Designing an antibody Fv against a Heyndrickxia oleronia glutaredoxin domain protein

A histidine stands out at this site, set within the Cys-Pro-His-Cys motif of a glutaredoxin domain-containing protein from Heyndrickxia oleronia. Lysine-bearing loops and a short helix lie nearby. All structures and outcomes here are computed from models of the interface, not measured.

Target sequence: MKITVYSSDTCPHCVSLKKWLKNNQIDYIEKNVKKAKFAEELQNKGIKVIPYMTIEDENTKEVDSFVGFNPKILAERLL

Starting binder: VH: QVQLQESGPGLVAPSQSLSITCTVSGFTLSDADINWVRQPPGKGLEWLGMIWGEDFTSYNSALKSRLSISKDNSKSQVFLKMNSLHTDDTARYYCAREEYSALLYWGQGTTLTVSS VL: DIVLTQSPASLSASVGETVTITCRASGNAYNILAWYQQKQGKSPQLLVYSDGNLADGVPSRFSGSGSGTQYSLKINSLQPEDFGSYYCQHHSFLSTTFGGGTKLEIK

A model of the two together, with the target as the first chain:
Amino acid sequence: MKITVYSSDTCPHCVSLKKWLKNNQIDYIEKNVKKAKFAEELQNKGIKVIPYMTIEDENTKEVDSFVGFNPKILAERLL
Amino acid sequence: QVQLQESGPGLVAPSQSLSITCTVSGFTLSDADINWVRQPPGKGLEWLGMIWGEDFTSYNSALKSRLSISKDNSKSQVFLKMNSLHTDDTARYYCAREEYSALLYWGQGTTLTVSS
Amino acid sequence: DIVLTQSPASLSASVGETVTITCRASGNAYNILAWYQQKQGKSPQLLVYSDGNLADGVPSRFSGSGSGTQYSLKINSLQPEDFGSYYCQHHSFLSTTFGGGTKLEIK
Repeated sequence: MKITVYSSDTCPHCVSLKKWLKNNQIDYIEKNVKKAKFAEELQNKGIKVIPYMTIEDENTKEVDSFVGFNPKILAERLL
Repeated sequence: QVQLQESGPGLVAPSQSLSITCTVSGFTLSDADINWVRQPPGKGLEWLGMIWGEDFTSYNSALKSRLSISKDNSKSQVFLKMNSLHTDDTARYYCAREEYSALLYWGQGTTLTVSS
Repeated sequence: DIVLTQSPASLSASVGETVTITCRASGNAYNILAWYQQKQGKSPQLLVYSDGNLADGVPSRFSGSGSGTQYSLKINSLQPEDFGSYYCQHHSFLSTTFGGGTKLEIK
């Protein structure tokens, strides 16, 4: 399972999501949108709100995506 | 302590160009998101654009063709340029630093009057 | 782009009254909704940020609430220093939008 989070340090919801992932011992790759490369990735996807999280199943290559921070939904998905 | 201060020409004729400088202190400019906001006399706040990272910019779509934001990290300065001025561009111009997905730190603003 | 419609445009109230100002978003703002106070001749000051959190030093008589497309700022027991203009704001990582403002005047 490969988890990627697009975020920034000035975004309260991003801070909450990263804390939640750490507290649940879930590893993730962070893509900080203050880097032009990662901001452009979100623009190309039409995503306007951060945090934006993807979960890739490494076996099936299926990708789920999540906008914002909803701990109940994340707990149901990542149990 | 975080500070932002705007400086500009004060009075400019129509059709000319505006250049306003935001000088910052108390933080590293290259780590910050700086926004420009204006307020016409007696009216509301209007976002103009922002700059962050390696000079990555975004602009108010209604004004984009006339706006340019740049910065010099070594001088701790952000620049707002606006071309083809109209009398409707008369306003107080602010720079502000983002925190909490909001504009937490504001300069005092500088007044621009566009008049014949 | 999200459009914020703020109401009322102006409001008269007496010291000690409780007032509510509303901000309607044209789409889901994800509770990334801020409120600012601006006193005449001064820069805006942040009151409330995402999820209704109060900024440091803001009195507890101010509260922000809402979700989705409907948000409000409530000011309990108005004080003389609370008269001025109020703005809501939504921030995406690429842009910012302000409401049209509410002028709060002494009655």

H: and L: mark the binder's heavy and light chains, and residues without a prefix belong to the target. Numbering is sequential along each chain. Each mutant is built on, and compared with, the best design so far, called the incumbent.

1. H:Phe56 in CDR-H2 rests against Ala36 and Ala39 of the target helix. Swap H:phenylalanine 56 to aspartate: which binds more tightly, mutant or incumbent? Prediction: the incumbent. The aspartate only grazes Lys34. H:Tyr100 gains contact with Pro12, but hydrogen bonds from H:Asp31 to Lys34 and H:Trp52 to Val33 disappear. A short, charged side chain probably makes a poor cover for the alanines.

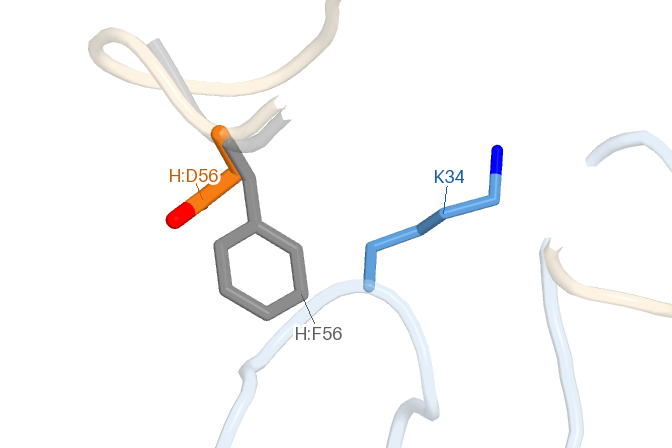
The swap H:phenylalanine 56 to aspartate near Lys34, with the old binder overlaid on the new pose, the old side chain gray, the new one orange and target residues blue. Throughout, dashed lines are the polar contacts of just the one model drawn; a bond that most other predictions lack is treated as absent in the text.

2. In CDR-H3, H:Glu98 hydrogen-bonds to Thr10, and H:Ser101 bonds to it backbone to backbone. Is a mutant with H:glutamate 98 to glutamine and H:serine 101 to isoleucine at least as good as the incumbent? Prediction: no, it falls far short. The model cannot place the binder reliably, so there are no new contacts to interpret. Lost charge or added bulk could be responsible.

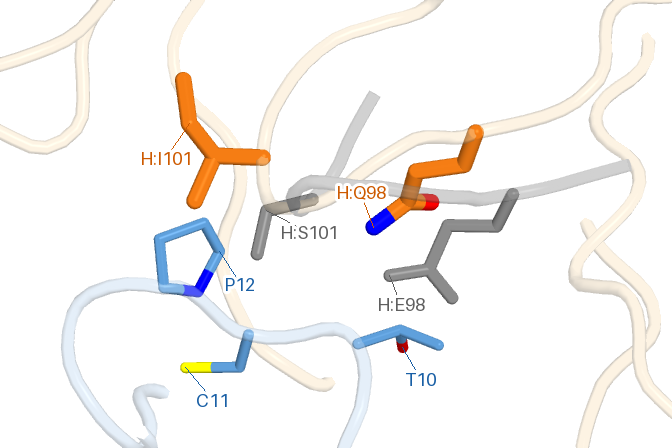
H:serine 101 to isoleucine and H:glutamate 98 to glutamine, with Thr10, Cys11 and Pro12.

3. H:Gly53 brushes Lys34, while H:Tyr100 makes a backbone hydrogen bond with Thr10. What do H:glycine 53 to proline and H:tyrosine 100 to threonine do to binding? Prediction: it is about unchanged, and the incumbent stays. Proline still brushes Lys34, and threonine keeps the backbone bond, which needs no ring. H:Trp52 now packs against Val33 and Ala39, and H:Glu54 against Lys35, perhaps offsetting lost hydrogen bonds from H:Asp31 and H:Trp52.

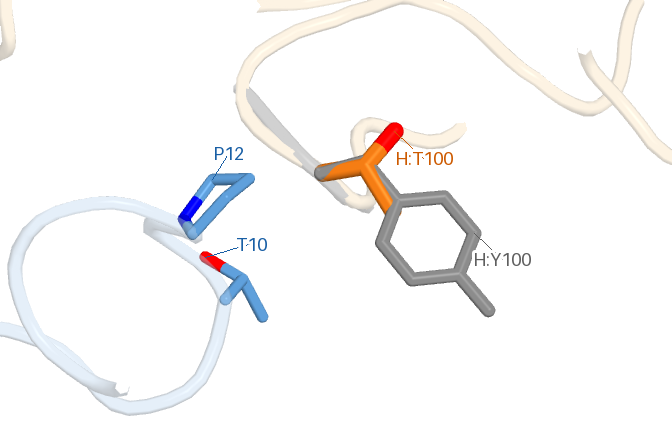
H:tyrosine 100 to threonine beside Thr10 and Pro12.

4. L:Leu94 in CDR-L3 leans on Gln43. If built, would the mutant L:leucine 94 to phenylalanine beat the incumbent? Prediction: probably not; it would fall short. The ring reaches Leu42 as well as Gln43, so the contacts do not explain the decline. A rigid aromatic may fit this spot less comfortably than leucine.

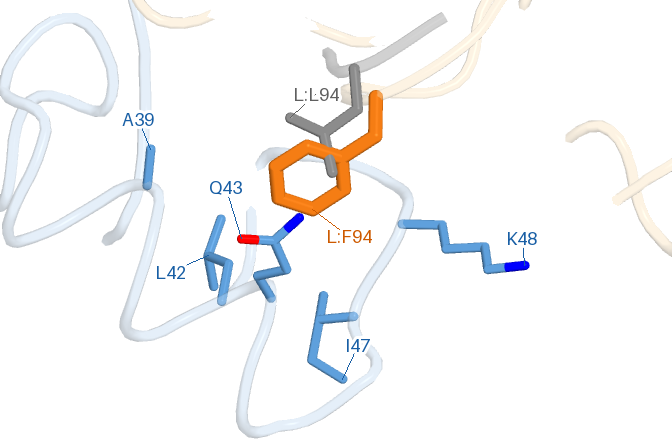
L:leucine 94 to phenylalanine with Ala39, Leu42, Gln43, Ile47 and Lys48.

5. L:Asp51 in CDR-L2 touches and hydrogen-bonds to His13, and L:Ser92 lies against Lys48. Would ordering L:aspartate 51 to asparagine with L:serine 92 to tyrosine give a better binder? Prediction: no, a far worse one. Tyrosine keeps the Lys48 contact and H:Tyr100 gains Pro12, but asparagine has no stable hold on the target. The histidine may prefer a charged acceptor, although the tyrosine could share the blame.

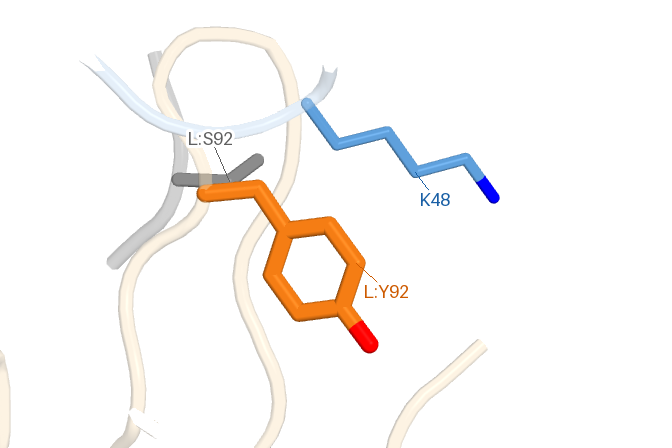
L:serine 92 to tyrosine next to Lys48.

6. H:Phe56 covers Ala36 and Ala39, while L:Ser50 only skims Pro12 and His13. Do H:phenylalanine 56 to tyrosine and L:serine 50 to threonine weaken binding? Prediction: no, they strengthen it, and both pass into the new incumbent. Tyrosine still covers the alanines, and threonine now packs against Pro12 and His13. Its extra methyl plausibly fills a gap, but neither swap is tested alone.

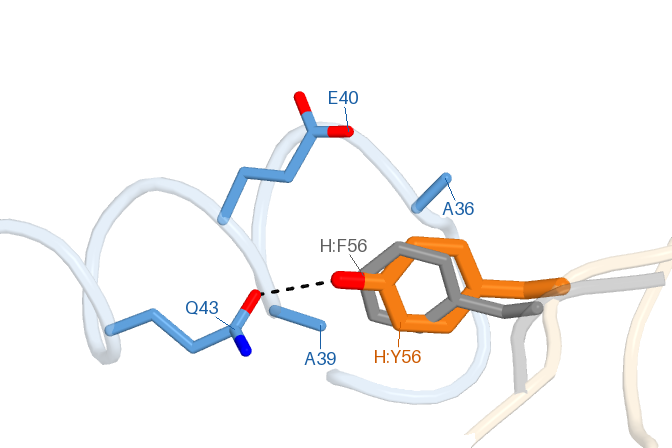
H:phenylalanine 56 to tyrosine facing Ala36, Ala39, Glu40 and Gln43.

7. In CDR-H1, H:Ser30 has no lasting target contact, and H:Asp33 forms a salt bridge with Lys34. With H:serine 30 to aspartate and H:aspartate 33 to glutamate, does mutant or incumbent bind more tightly? Prediction: the mutant, so both swaps carry forward. H:Asp30 makes no steady contact, H:Glu33 merely grazes Lys34, and H:Glu99 gains packing against Thr10. With the salt bridge gone, the contacts offer little explanation. Extra negative charge may suit this lysine-rich surface.

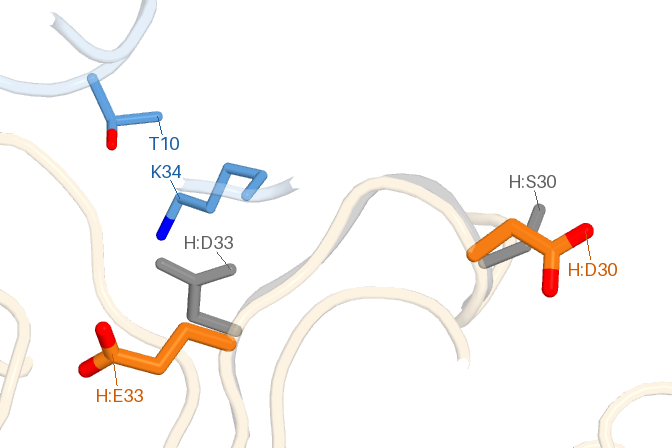
H:aspartate 33 to glutamate and H:serine 30 to aspartate, with Thr10 and Lys34.

8. H:Tyr100 holds Thr10 through its backbone. Does H:tyrosine 100 to histidine at least equal the incumbent? Prediction: yes, it roughly matches it, and tyrosine is retained. Histidine makes the same backbone bond, suggesting that the main chain does the work here.

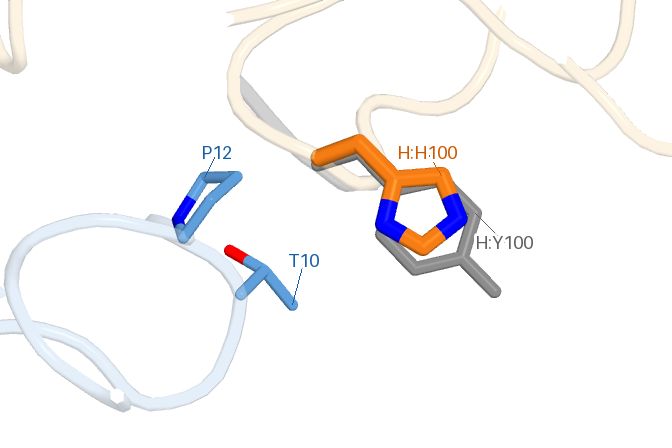
H:tyrosine 100 to histidine beside Thr10 and Pro12.

9. H:Glu33 grazes Lys34, and L:Ile32 in CDR-L1 lightly touches His13, Val49 and Ile50. How do H:glutamate 33 to tryptophan and L:isoleucine 32 to asparagine affect binding? Prediction: they impair it. Tryptophan packs against Val33, while asparagine loses touch with the target. H:Asp31 gains a salt bridge to Lys34, and H:Glu54 bonds to the backbone of Lys34 and Ala36. However, H:Trp52 loses its Lys34 packing, and H:Glu98 and H:Glu99 let go of Thr10. The large ring may disturb its neighbours, though either swap could be costly.

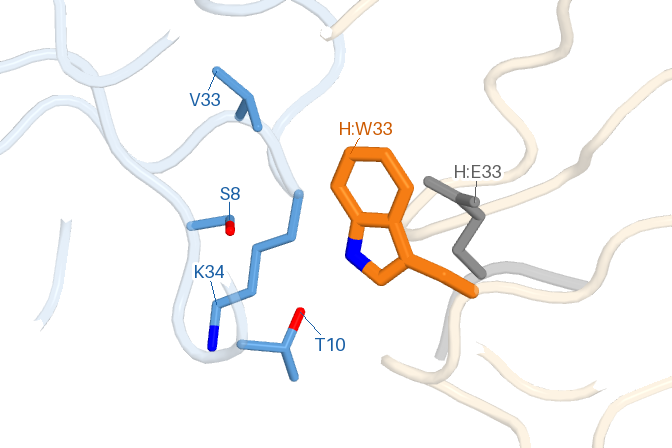
H:glutamate 33 to tryptophan among Ser8, Thr10, Val33 and Lys34.

10. H:Trp52 in CDR-H2 lies against Lys34 and hydrogen-bonds to the Val33 backbone. Would H:tryptophan 52 to leucine outperform the incumbent? Prediction: most likely yes, and this mutant takes over. Leucine gives up the hydrogen bond but keeps the Lys34 packing, and H:Glu54 gains a bond to the Ala36 backbone. The smaller side chain may let the loop settle against the start of the helix.

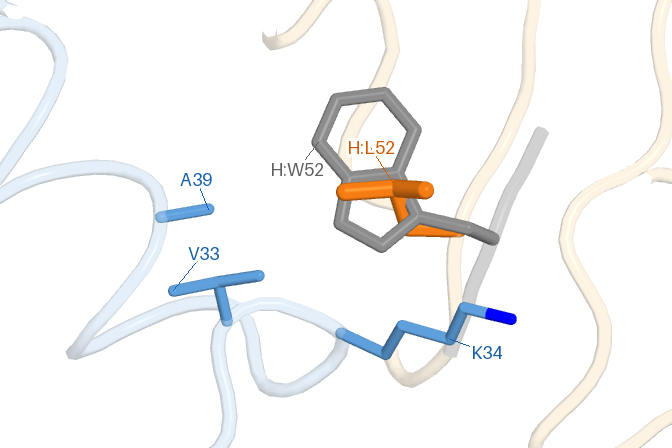
H:tryptophan 52 to leucine near Val33, Lys34 and Ala39.

11. H:Leu52 packs against Lys34. L:Phe93 in CDR-L3 nestles among Val33, Ala39, Leu42, Lys48 and Ile50, and shares a backbone hydrogen bond with Lys48. Would H:leucine 52 to phenylalanine with L:phenylalanine 93 to aspartate deliver a better binder? Prediction: no, a much worse one. The binder shifts, and H:Glu54 loses its bond to Ala36. H:Phe52 touches Lys34 and Ala39, while L:Asp93 keeps only the backbone bond. Replacing a ring with a charge at this hydrophobic patch is the likeliest cause, though it is not isolated.

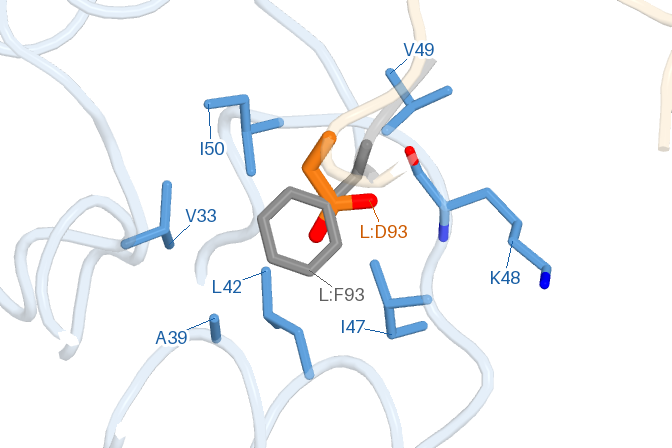
L:phenylalanine 93 to aspartate with Val33, Ala39, Leu42 and the Ile47 to Ile50 stretch.

12. In the incumbent, H:Tyr56 covers Ala36, Ala39 and Glu40 and hydrogen-bonds to Gln43, while H:Ser101 makes its backbone bond with Thr10. Do H:tyrosine 56 to tryptophan and H:serine 101 to arginine make a weaker binder? Prediction: yes, weaker. Tryptophan keeps only the alanine contacts, and H:Glu54 loses its Ala36 bond. Arginine retains the Thr10 bond and reaches Cys11, and L:Ser92 touches Lys48. The missing tyrosine hydroxyl may matter, as may the added bulk and positive charge.

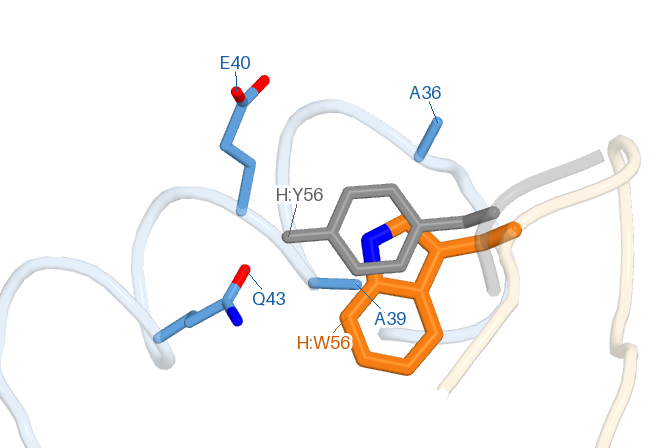
H:tyrosine 56 to tryptophan facing Ala36, Ala39, Glu40 and Gln43.

13. H:Tyr100 pairs its backbone with that of Thr10. Swap H:tyrosine 100 to proline: which is the tighter binder? Prediction: the incumbent. Proline packs against Pro12, but the Thr10 bond is gone, as is the bond from H:Glu54 to Ala36. Unlike threonine and histidine, proline has no backbone NH and restricts the loop's shape, which probably explains the difference.

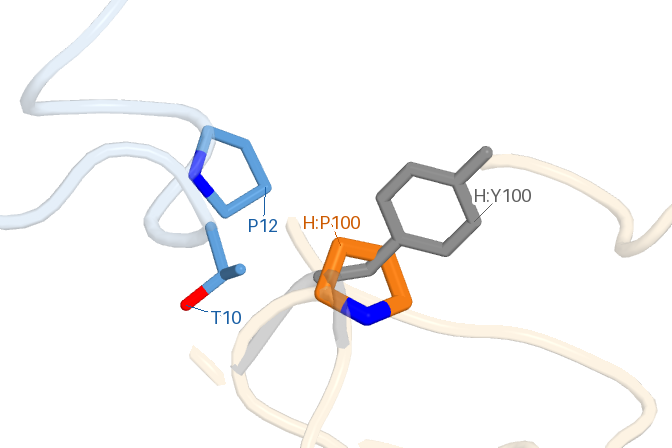
H:tyrosine 100 to proline beside Thr10 and Pro12.

14. H:Gly53 now has a backbone hydrogen bond with Lys34, and L:Asp51 holds His13. Does H:glycine 53 to leucine with L:aspartate 51 to tyrosine measure up to the incumbent? Prediction: no, it misses by a wide margin. No trustworthy bound arrangement emerges, leaving the cause uncertain. Both swaps add bulk, and this is another poor result with the acid beside His13 removed.

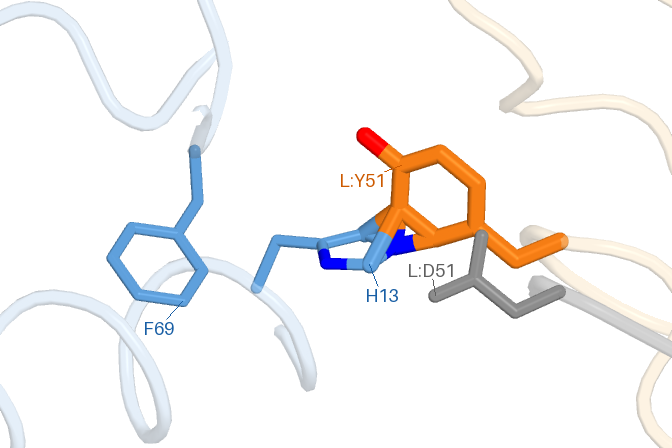
L:aspartate 51 to tyrosine with His13 and Phe69.

15. H:Tyr100 meets Thr10 main chain to main chain. What does H:tyrosine 100 to phenylalanine do to binding? Prediction: essentially nothing, so the incumbent remains. The backbone bond survives, although H:Leu52 loses its packing against Lys34. The hydroxyl at this position appears dispensable.

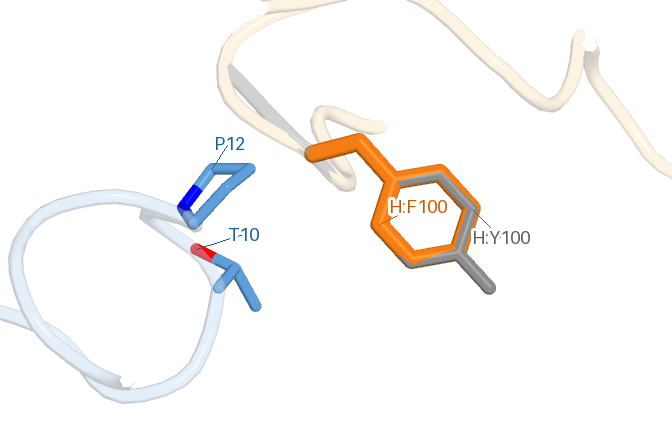
H:tyrosine 100 to phenylalanine beside Thr10 and Pro12.

16. H:Ser101 has a backbone bond with Thr10, and L:Leu94 rests on Gln43. Would a mutant with H:serine 101 to leucine and L:leucine 94 to tyrosine beat the incumbent? Prediction: probably not; it would trail far behind. H:Leu101 trades the Thr10 bond for contact with Cys11, L:Tyr94 touches Gln43 and Lys48, and H:Glu54 loses its Ala36 bond. A ring at L:94 already fared poorly alone, and losing the backbone bond likely adds to the cost.

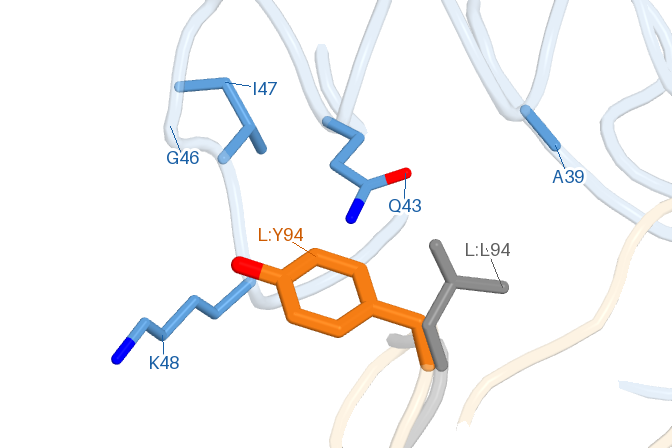
L:leucine 94 to tyrosine with Ala39, Gln43, Gly46, Ile47 and Lys48.

17. H:Glu99 packs against Thr10, and L:Ile32 skims His13, Val49 and Ile50. Would ordering H:glutamate 99 to serine with L:isoleucine 32 to phenylalanine improve on the incumbent? Prediction: no, it gives a worse binder. Serine scarcely reaches Thr10, while phenylalanine packs against Cys11 and His13. The ring may fit awkwardly, or its new contacts may fail to repay the loss of glutamate's reach and charge.

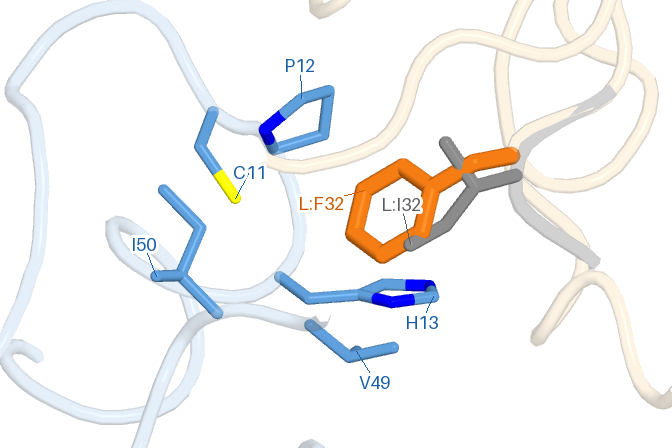
L:isoleucine 32 to phenylalanine among Cys11, Pro12, His13, Val49 and Ile50.

The best design overall is mutant 10, which carries H:Asp30, H:Glu33, H:Leu52, H:Tyr56 and L:Thr50. It is predicted to bind far better than the starting design, with a confidently modelled interface.

Final binder: VH: QVQLQESGPGLVAPSQSLSITCTVSGFTLDDAEINWVRQPPGKGLEWLGMILGEDYTSYNSALKSRLSISKDNSKSQVFLKMNSLHTDDTARYYCAREEYSALLYWGQGTTLTVSS VL: DIVLTQSPASLSASVGETVTITCRASGNAYNILAWYQQKQGKSPQLLVYTDGNLADGVPSRFSGSGSGTQYSLKINSLQPEDFGSYYCQHHSFLSTTFGGGTKLEIK

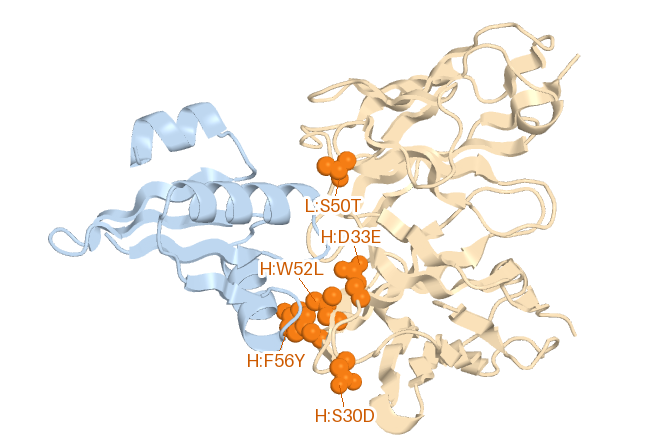
The whole final complex, with the target pale blue, the binder pale orange and side chains that differ from the start as orange spheres.

At Thr10, the predictions favor backbone hydrogen bonds from H:100 and H:101, flanked by H:Glu99 and by H:Glu98, which also forms a salt bridge with Lys34 in the final model. H:100 accepts tyrosine, phenylalanine or histidine, and threonine in a paired swap, but proline is disfavored. Serine looks safest at H:101, although larger residues appear there only in pairs.

Along Lys34 and the helix, the predictions favor leucine over tryptophan at H:52, backbone-directed bonds from H:Gly53 and H:Glu54, and tyrosine at H:56 to cover the alanines and reach Gln43. Aspartate at H:56 is one to avoid.

On the light chain, they favor L:Phe93 on the hydrophobic patch around Val33, Leu42 and Ile50, leucine rather than a ring at L:94, and L:Thr50 with L:Asp51 against Pro12 and His13. Apart from L:94, these preferences rest on paired swaps. Overall, the models favor keeping the acids and backbone bonds, and they give no reward for enlarging a side chain merely to touch more of the target.